Designing a nanobody against a charged helix and its neighboring strands

The problem at this site was one of mixed chemistry. The target, a DUF4258 domain-containing protein from Sphingomonadaceae, offered a helix on which acidic side chains sat beside greasy ones, flanked by strands carrying both acidic and basic residues and by a loop with a glycine in it. A binder had to satisfy the charges without wasting the small hydrophobic patches between them. The binder was a nanobody, a single antibody domain that makes most of its contacts through three loops, CDR1 to CDR3. Nobody made or tested any of the binders described here: the structures are models, and the effects on binding are predictions. Residues are numbered sequentially along each chain.

Target sequence: MIGTHYAVNAPMTNHALCRQQQRSIPQAVIDALLDFGERRPAGDGAESVYFTKRTWRRFASYVGVAVKGFERYRSCYVIEARDGTIVTAAFRH
Starting nanobody: QVQLQESGGGLVQAGGSLRLSCAASGRTFSTRVMGWFRKAPGKEREFVAAIRLISGRAYYADSVKGRFAFSRDNAKNTVYLQMNSLKPEDTAVYYCVAARFSKYVTTKPEYYDYWGQGTQVTVSS

Co-folded model of the target and the binder:
Amino acid sequence: MIGTHYAVNAPMTNHALCRQQQRSIPQAVIDALLDFGERRPAGDGAESVYFTKRTWRRFASYVGVAVKGFERYRSCYVIEARDGTIVTAAFRH
Amino acid sequence: QVQLQESGGGLVQAGGSLRLSCAASGRTFSTRVMGWFRKAPGKEREFVAAIRLISGRAYYADSVKGRFAFSRDNAKNTVYLQMNSLKPEDTAVYYCVAARFSKYVTTKPEYYDYWGQGTQVTVSS
């Protein structure tokens, strides 16, 4: 176990962590959104980060066949504060 | 496994500009975040800036916002820190950093797996 590197996710508020746990959104989905997602202003310097058809396709190309396990999360989004803190991770409707 | 090579440091008068570069080489396929820290004598290492390599989204310490601009060129595995309106307080050794497996942008130095050797930036009076 020495030398094992754990991914450290973007910091979240207690509220965002509770929502993530309740919705069962994998951390890998949040990481994919932060790297690939389309960004739109959400007030106070925060951004809404979500998949479009194009950004999902780009993510799918990056991970290859592994994307099959992620399809149900295509409607997920995050709200990222100016400092990188994750305020919300949830499904869009 | 990832080597970071900084360049662009030097001596400049207050109000001047420098552009730092950091080229990443080796096993870079899992590198998601790159950044800069700085260390002045008698002070702890201080977060300066970070960038998400895939999106290009950059994050800055409050002390440098509006003066520094961080960018990347993924084709060259290189990131750039444009430093404008330099102040004597910006004098430090600047370290390029990278995180494997971590997608976390953070001000904590222990979260970054790879560190360059540093480049000196000196801002005179």

In the starting model, the binder's CDR2 did much of the work. Its Arg52 paired with the target's Asp35, its Arg57 with the target's Glu47, and its Ile54 packed against the target's Asp35, Phe36 and Tyr62. In CDR3, the binder's Lys103 formed a salt bridge with the target's Asp31. This was the first baseline.

The first variant was I54R/Y111L, one mutation in CDR2 and one late in CDR3. It was expected to reduce affinity, so the baseline stood. Ile54 had filled a greasy spot by the target's Phe36 and Tyr62, while Tyr111 had made no steady contact. The variant's own placement was not modelled reliably, so its new contacts can't be read. A plausible reason is that a long, charged arginine suited that hydrophobic spot poorly.

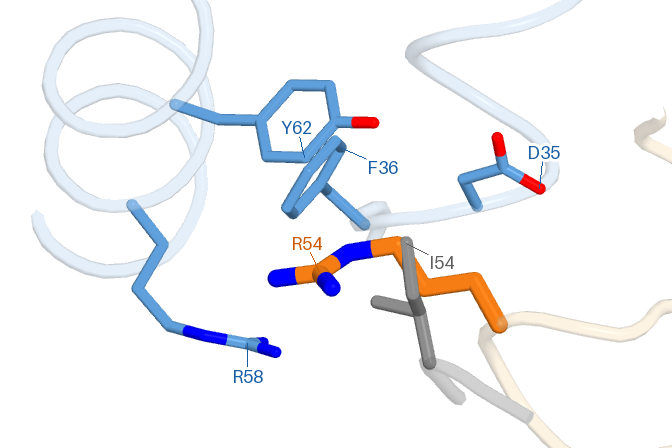
The I54R mutation, with the old side chain in gray, the new one in orange, and the target's Asp35, Phe36, Arg58 and Tyr62 in blue. Each close-up shows one of several predicted models, with close polar atoms joined by dashes; only those that persist from model to model count as bonds in the text.

Next came K103S/T106F, both in CDR3. The modelled interface improved greatly, and this variant became the baseline. Ser103 gave up lysine's salt bridge but hydrogen-bonded to the target's Gln27 and Asp31 and packed on Ile30. Phe106, replacing a threonine that had touched nothing steadily, packed on the target's Asp83 and Gly84. The binder also shifted, and its Ser102 gained contacts with the target's Asp31, Leu34 and Asp35. The small serine probably let the loop sit closer, though the two mutations were never separated.

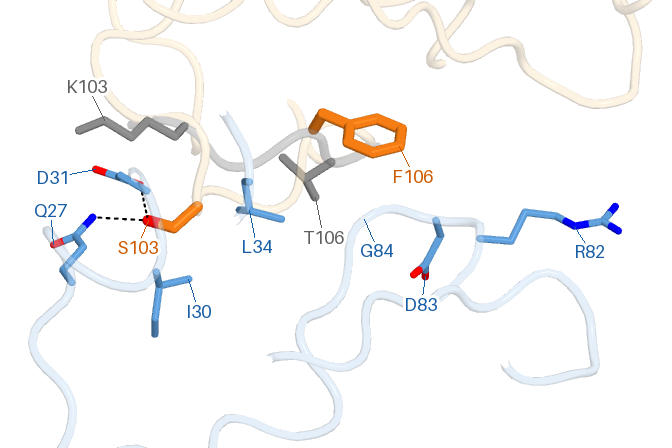
The K103S and T106F mutations, near the target's Gln27, Ile30, Asp31, Leu34, Arg82, Asp83 and Gly84.

R52S/S103I then changed one residue in CDR2 and one in CDR3. It was predicted to be very harmful, and the baseline was kept. In that baseline, Arg52 lay on the target's Leu34 and now paired with Glu80, while Ser103 held its hydrogen bonds to Gln27 and Asp31. The variant's pose was too uncertain to show what replaced them. Serine is too short and uncharged to stand in for arginine, and isoleucine's side chain cannot hydrogen-bond, so either loss could have contributed.

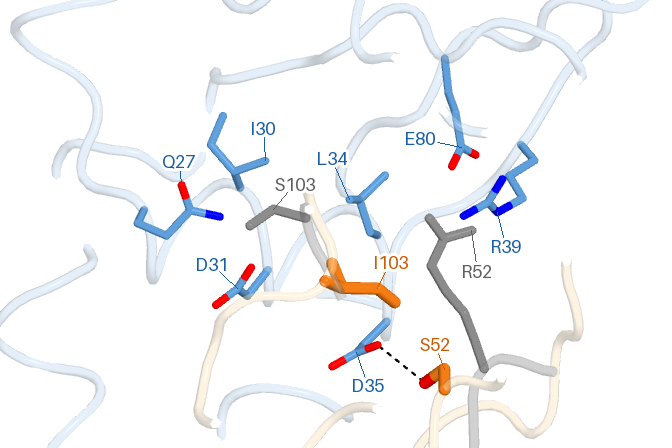
The R52S and S103I mutations, with the target's Gln27, Ile30, Asp31, Leu34, Asp35, Arg39 and Glu80.

With F101E/V105Y, both mutations were again in CDR3. The variant was predicted to impair binding and was set aside. Phe101 had packed on the target's Asp31; Glu101 made only fleeting contacts there, and Tyr105 lost valine's packing on Gly84. The pose moved, costing Ser103 two of its hydrogen bonds. Putting a negative glutamate near the negative Asp31 was probably unfavorable.

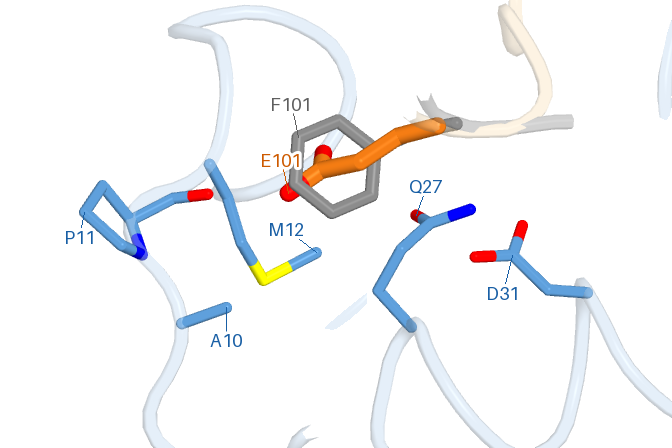
The F101E mutation, with the target's Ala10, Pro11, Met12, Gln27 and Asp31.

R57G/F101S removed a CDR2 arginine and a CDR3 aromatic ring. It was expected to reduce affinity severely, leaving the baseline in place. Arg57 had formed a salt bridge with the target's Glu47 despite the nearby positive Arg39, and Gly57 touched nothing steadily. Ser101 did hydrogen-bond to Asp31, in place of phenylalanine's packing. The lost charge pair is the likeliest explanation, but the variant doesn't isolate it.

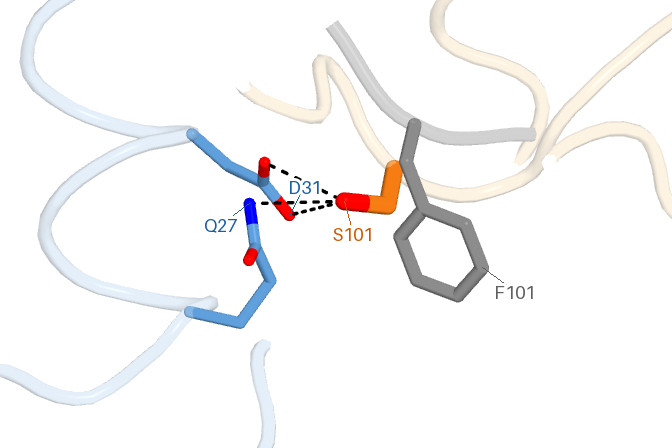
The F101S mutation, with the target's Gln27 and Asp31.

The following variant, R52W/T107R, put a large aromatic residue in CDR2 and a charged one in CDR3. The modelled interface deteriorated sharply, and the baseline remained. Trp52 packed well, on the target's Asp31, Leu34 and Asp35, but could not replace arginine's salt bridge with Glu80. Arg107 kept threonine's hydrogen bond to the backbone of Asp83. The binder shifted too, and Ser102 lost its contacts with Asp31 and Leu34. More packing apparently did not make up for the missing charge.

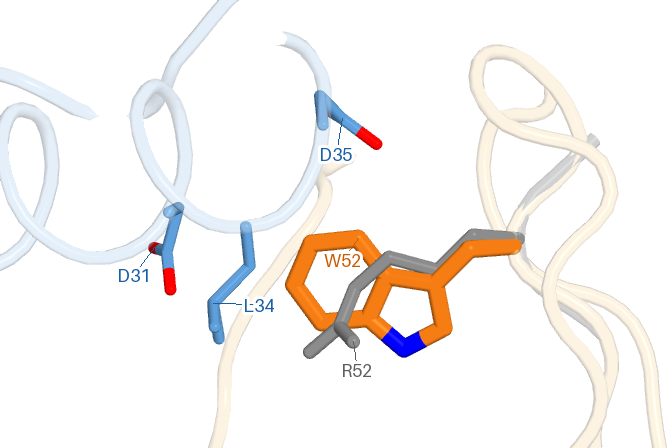
The R52W mutation, with the target's Asp31, Leu34 and Asp35.

R52G/F106Y stripped the side chain from position 52 and added a hydroxyl group at 106. This was predicted to be very harmful, so nothing was carried forward. The model gave no dependable view of the new contacts. What the baseline stood to lose was clear enough: Arg52's salt bridge with the target's Glu80 and its packing on Leu34, neither of which glycine can supply. Whether Tyr106 mattered could not be told.

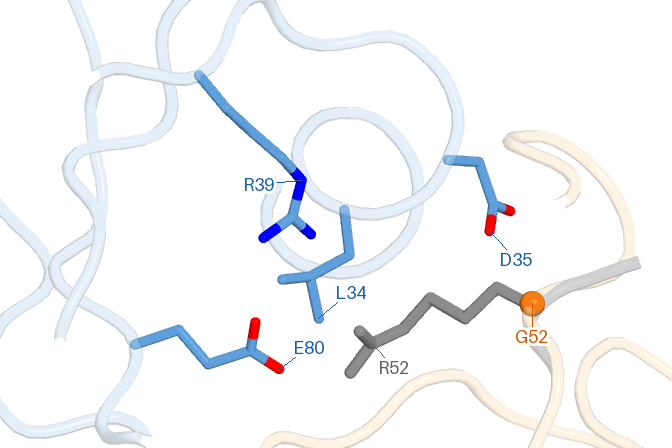
The R52G mutation, with the target's Leu34, Asp35, Arg39 and Glu80.

I54K/S55Y altered two neighbors in CDR2. It, too, was predicted to impair binding badly, and the baseline held. Ile54 had packed on the target's Asp35, Phe36 and Tyr62, whereas Ser55 had only grazed Asp35. The variant was not placed reliably. As with arginine before it, a charged lysine was probably a poor replacement for a greasy side chain; the effect of Tyr55 stayed open.

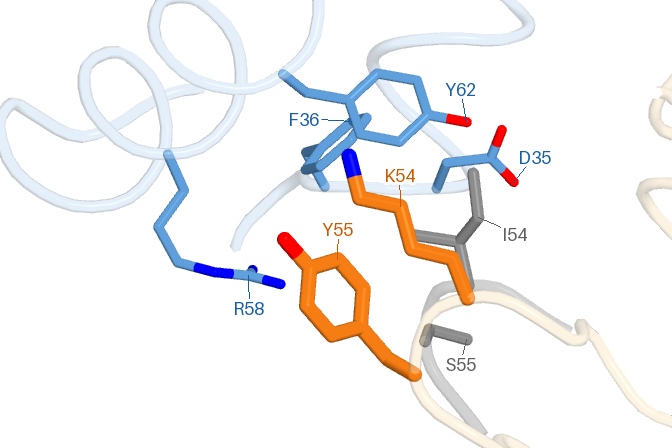
The I54K and S55Y mutations, with the target's Asp35, Phe36, Arg58 and Tyr62.

F101Y/Y111H made two changes in CDR3. Binding was predicted to improve, and the variant became the new baseline. Tyr101 packed on the target's Asp31 just as Phe101 had, and His111, like Tyr111, made no steady contact. The pose shifted somewhat, but the listed contacts don't explain the gain. They show only that the aromatic packing survived.

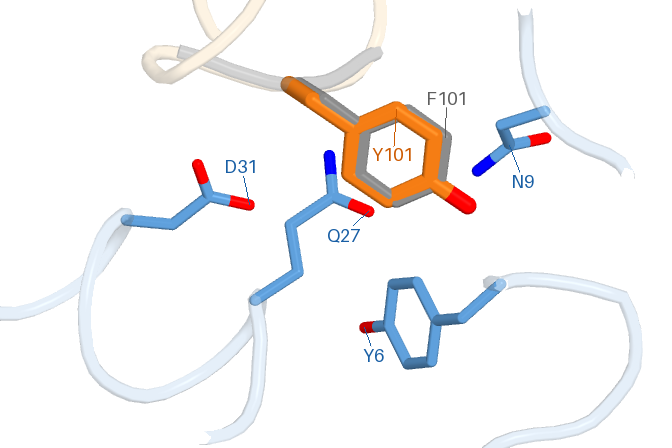
The F101Y mutation, with the target's Tyr6, Asn9, Gln27 and Asp31.

R57G/Y101S tested the earlier pair of replacements in this new setting. It was expected to reduce affinity severely, and the baseline was unchanged. Arg57's salt bridge with the target's Glu47 disappeared again, and Ser101 again exchanged packing on Asp31 for a hydrogen bond. This time Ser103 and Phe106 also lost packing, on Ile30 and Asp83. The result matched the earlier one, but as the mutations were once more paired, the blame can't be divided.

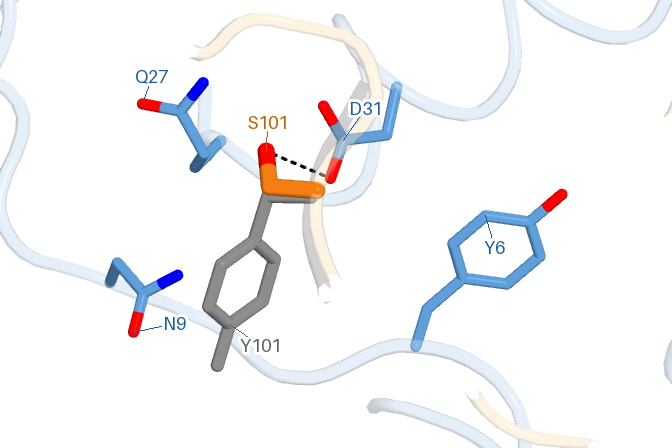
The Y101S mutation, with the target's Tyr6, Asn9, Gln27 and Asp31.

In S103G/F106S, two CDR3 side chains were cut down. The modelled interface deteriorated, and the variant was dropped. Gly103 kept the backbone hydrogen bond to the target's Asp31 but lost everything serine's side chain had provided. Ser106 left Asp83 and Gly84 and merely brushed His15. The pose drifted, and Arg32 in CDR1 gave up its salt bridge with Asp35. Both positions seemed to need more side chain than they were left with.

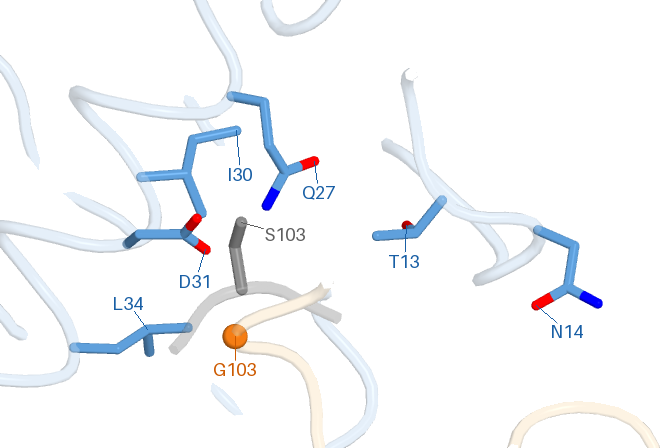
The S103G mutation, with the target's Thr13, Asn14, Gln27, Ile30, Asp31 and Leu34.

I54R/S102R placed an arginine in each of two loops. It was predicted to be very harmful, and the baseline was retained. Ser102 had fitted closely, hydrogen-bonding to the target's Asp31 and Asp35 and packing on Leu34. The new contacts could not be modelled with confidence. Arginine's charge might have suited those acids, but its bulk was probably too much for a place where serine fitted.

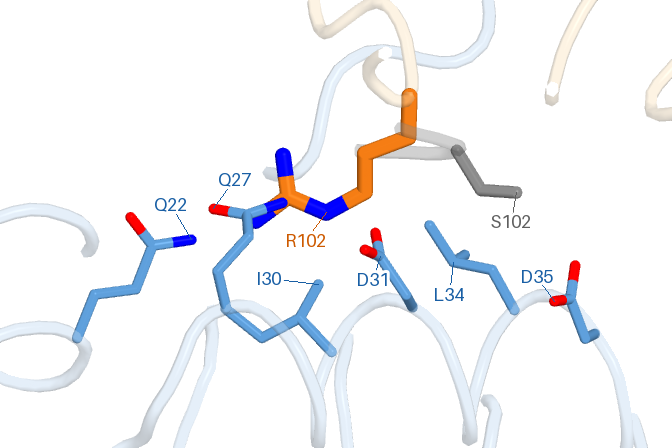
The S102R mutation, with the target's Gln22, Gln27, Ile30, Asp31, Leu34 and Asp35.

I54Y/S102K took a different route at the same two positions. Again, a large loss of affinity was expected, and the baseline stayed. No reliable pose emerged. Tyrosine is uncharged and aromatic, so if position 54 contributed to the loss, charge alone was not the problem; shape may have counted as well. Lys102, like Arg102, was much larger than serine.

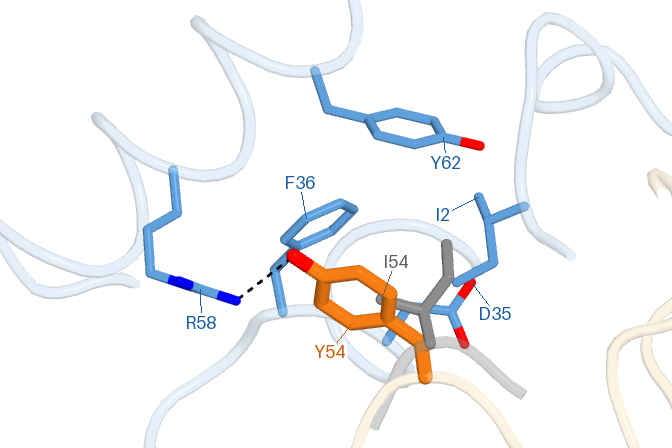
The I54Y mutation, with the target's Ile2, Asp35, Phe36, Arg58 and Tyr62.

Y59D/H111W joined a CDR2 mutation to one in CDR3. It was predicted to impair binding strongly and went no further. Tyr59 had hydrogen-bonded to the target's Glu80 and packed on Gly84, but Asp59 held on to nothing. Trp111 did find new packing, on Met12 and Thr13, and the shifted binder paired its Asp62 with the target's Arg82. These gains evidently did not compensate. A negative aspartate facing Glu80 was a likely handicap.

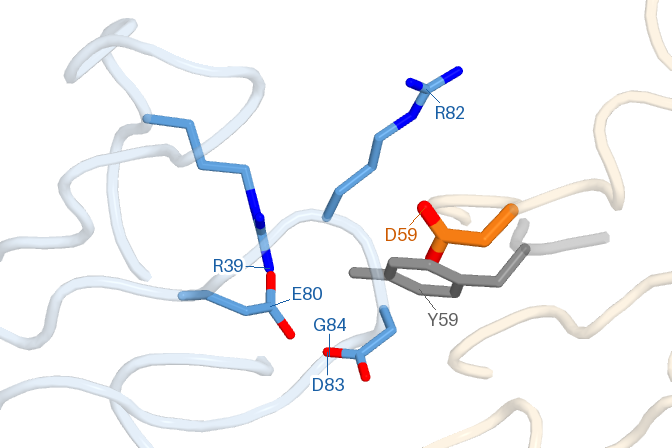
The Y59D mutation, with the target's Arg39, Glu80, Arg82, Asp83 and Gly84.

Y101K/V105I came next, both in CDR3. The modelled interface became far worse, and the baseline was kept. Lys101 packed on the target's Gln27 instead of Asp31, and no salt bridge with that acid appeared. Ile105 made only a glancing contact with Thr85, while Ser103 and Phe106 lost packing. The loss of the aromatic ring at 101 is a reasonable suspect.

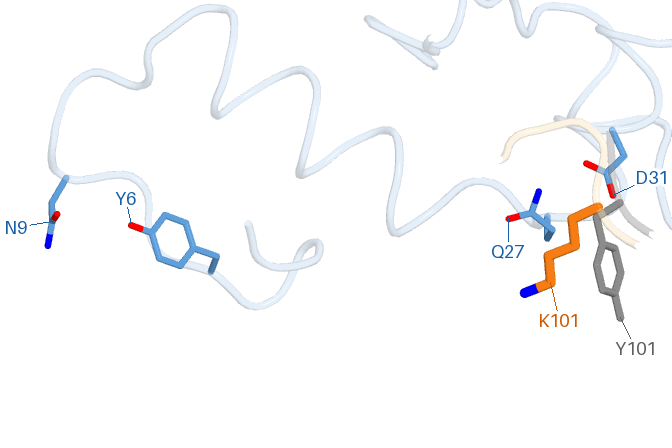
The Y101K mutation, with the target's Tyr6, Asn9, Gln27 and Asp31.

R52Q/V105I kept a polar side chain at position 52 but removed its charge. It was predicted to be harmful, so the baseline survived. Gln52 hydrogen-bonded to the target's Arg39, yet the salt bridge with Glu80 and the packing on Leu34 were gone. Ile105 packed on Asn14, and Ser103 lost its packing on Ile30. Polarity without positive charge seemed not to be enough at position 52.

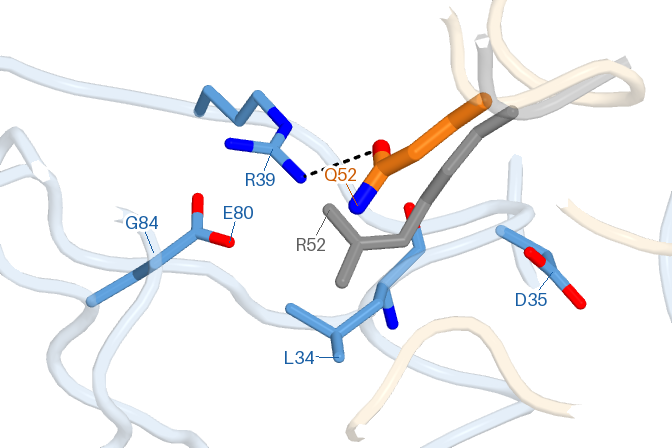
The R52Q mutation, with the target's Leu34, Asp35, Arg39, Glu80 and Gly84.

R52I/Y59V made two CDR2 positions purely hydrophobic. This was expected to reduce affinity greatly, and the baseline stood. Arg52 and Tyr59 had both engaged the target's Glu80, one by salt bridge and the other by hydrogen bond. The variant's pose was unreliable, but neither isoleucine nor valine has a side chain that can make such contacts, which probably left Glu80 unsatisfied.

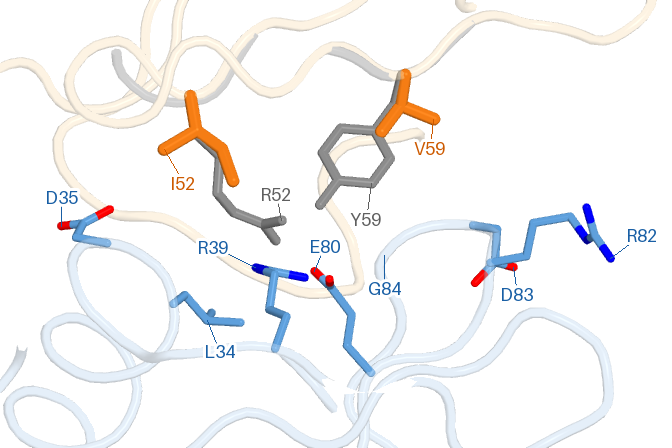
The R52I and Y59V mutations, with the target's Leu34, Asp35, Arg39, Glu80, Arg82, Asp83 and Gly84.

S55Y/Y104I brought Tyr55 back, this time with Ile54 intact. The variant was predicted to be helpful and became the baseline. Tyr55 packed on the target's Asp35 and Arg39, reaching further than serine had. Ile104 only skimmed Asp83 and Gly84. As the pose shifted, the binder's Asp62 paired with Arg82 and Val105 packed on Asp83 and Thr85, while Arg32's salt bridge and Tyr59's hydrogen bond were lost. The broader reach of Tyr55 probably helped, but the credit can't be assigned to it alone.

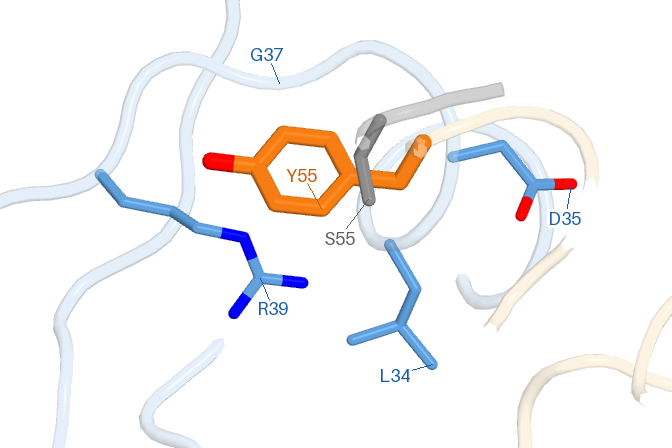
The S55Y mutation, with the target's Leu34, Asp35, Gly37 and Arg39.

I104Q/E110V changed two more CDR3 residues. It was predicted to be very harmful, and the baseline was not replaced. Neither Gln104 nor Val110 made a steady contact, and Glu110 had made none before. The binder also lost Asp62's salt bridge with the target's Arg82 and Val105's packing on Asp83. Those losses fit the direction of the result, but the contacts don't show how the mutations caused them.

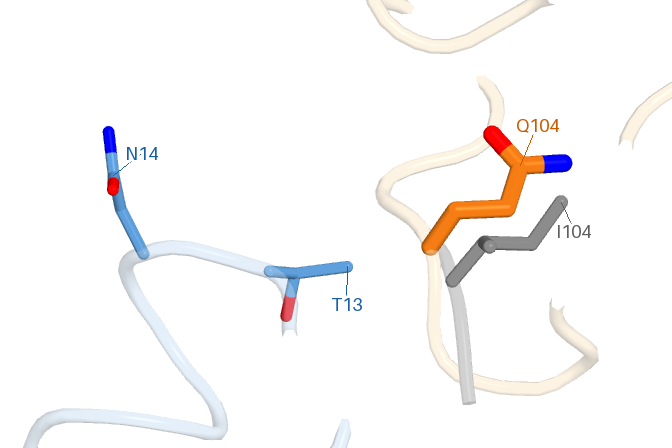
The I104Q mutation, with the target's Thr13 and Asn14.

The overall best was therefore the S55Y/Y104I variant, which also carried K103S/T106F and F101Y/Y111H. It was predicted to bind far better than the starting design.

Final nanobody: QVQLQESGGGLVQAGGSLRLSCAASGRTFSTRVMGWFRKAPGKEREFVAAIRLIYGRAYYADSVKGRFAFSRDNAKNTVYLQMNSLKPEDTAVYYCVAARYSSIVFTKPEHYDYWGQGTQVTVSS

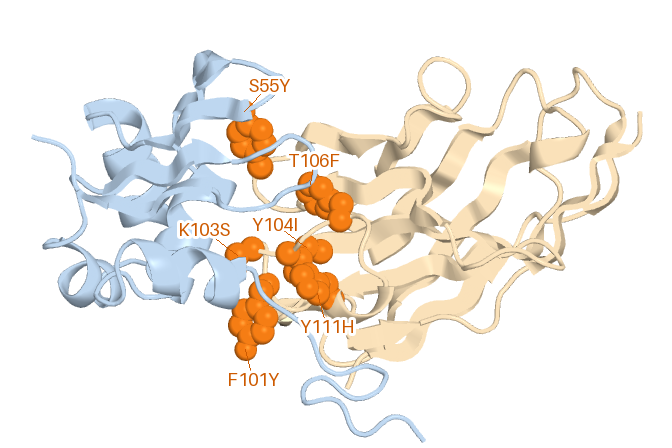
The whole final complex, with the target in pale blue, the binder in pale orange, and the side chains that differ from the start as orange spheres.

So what does this target want from a binder? The predictions favor positively charged arginines at 52 and 57, facing the target's Glu80 and Glu47. Every replacement tried at 52, whether small, polar, greasy or aromatic, came out worse, as did glycine at 57. They favor isoleucine at 54, against Asp35, Phe36 and Tyr62, over arginine, lysine or tyrosine. Tyrosine at 55 looks useful when that isoleucine is present.

In CDR3, the predictions favor an aromatic residue at 101, small serines at 102 and 103 beside the helix's acids, and phenylalanine at 106 against Asp83 and Gly84. They advise against bulky charged residues at 102, and against either losing serine's side chain or making it greasy at 103. Tyrosine at 59 did better than aspartate or valine, though its hydrogen bond was gone from the final model. Because mutations always came in pairs, each of these lessons is a strong hint rather than an isolated effect. The safest course is to keep the charge pairs and the close-fitting serines, and to add aromatic packing around them.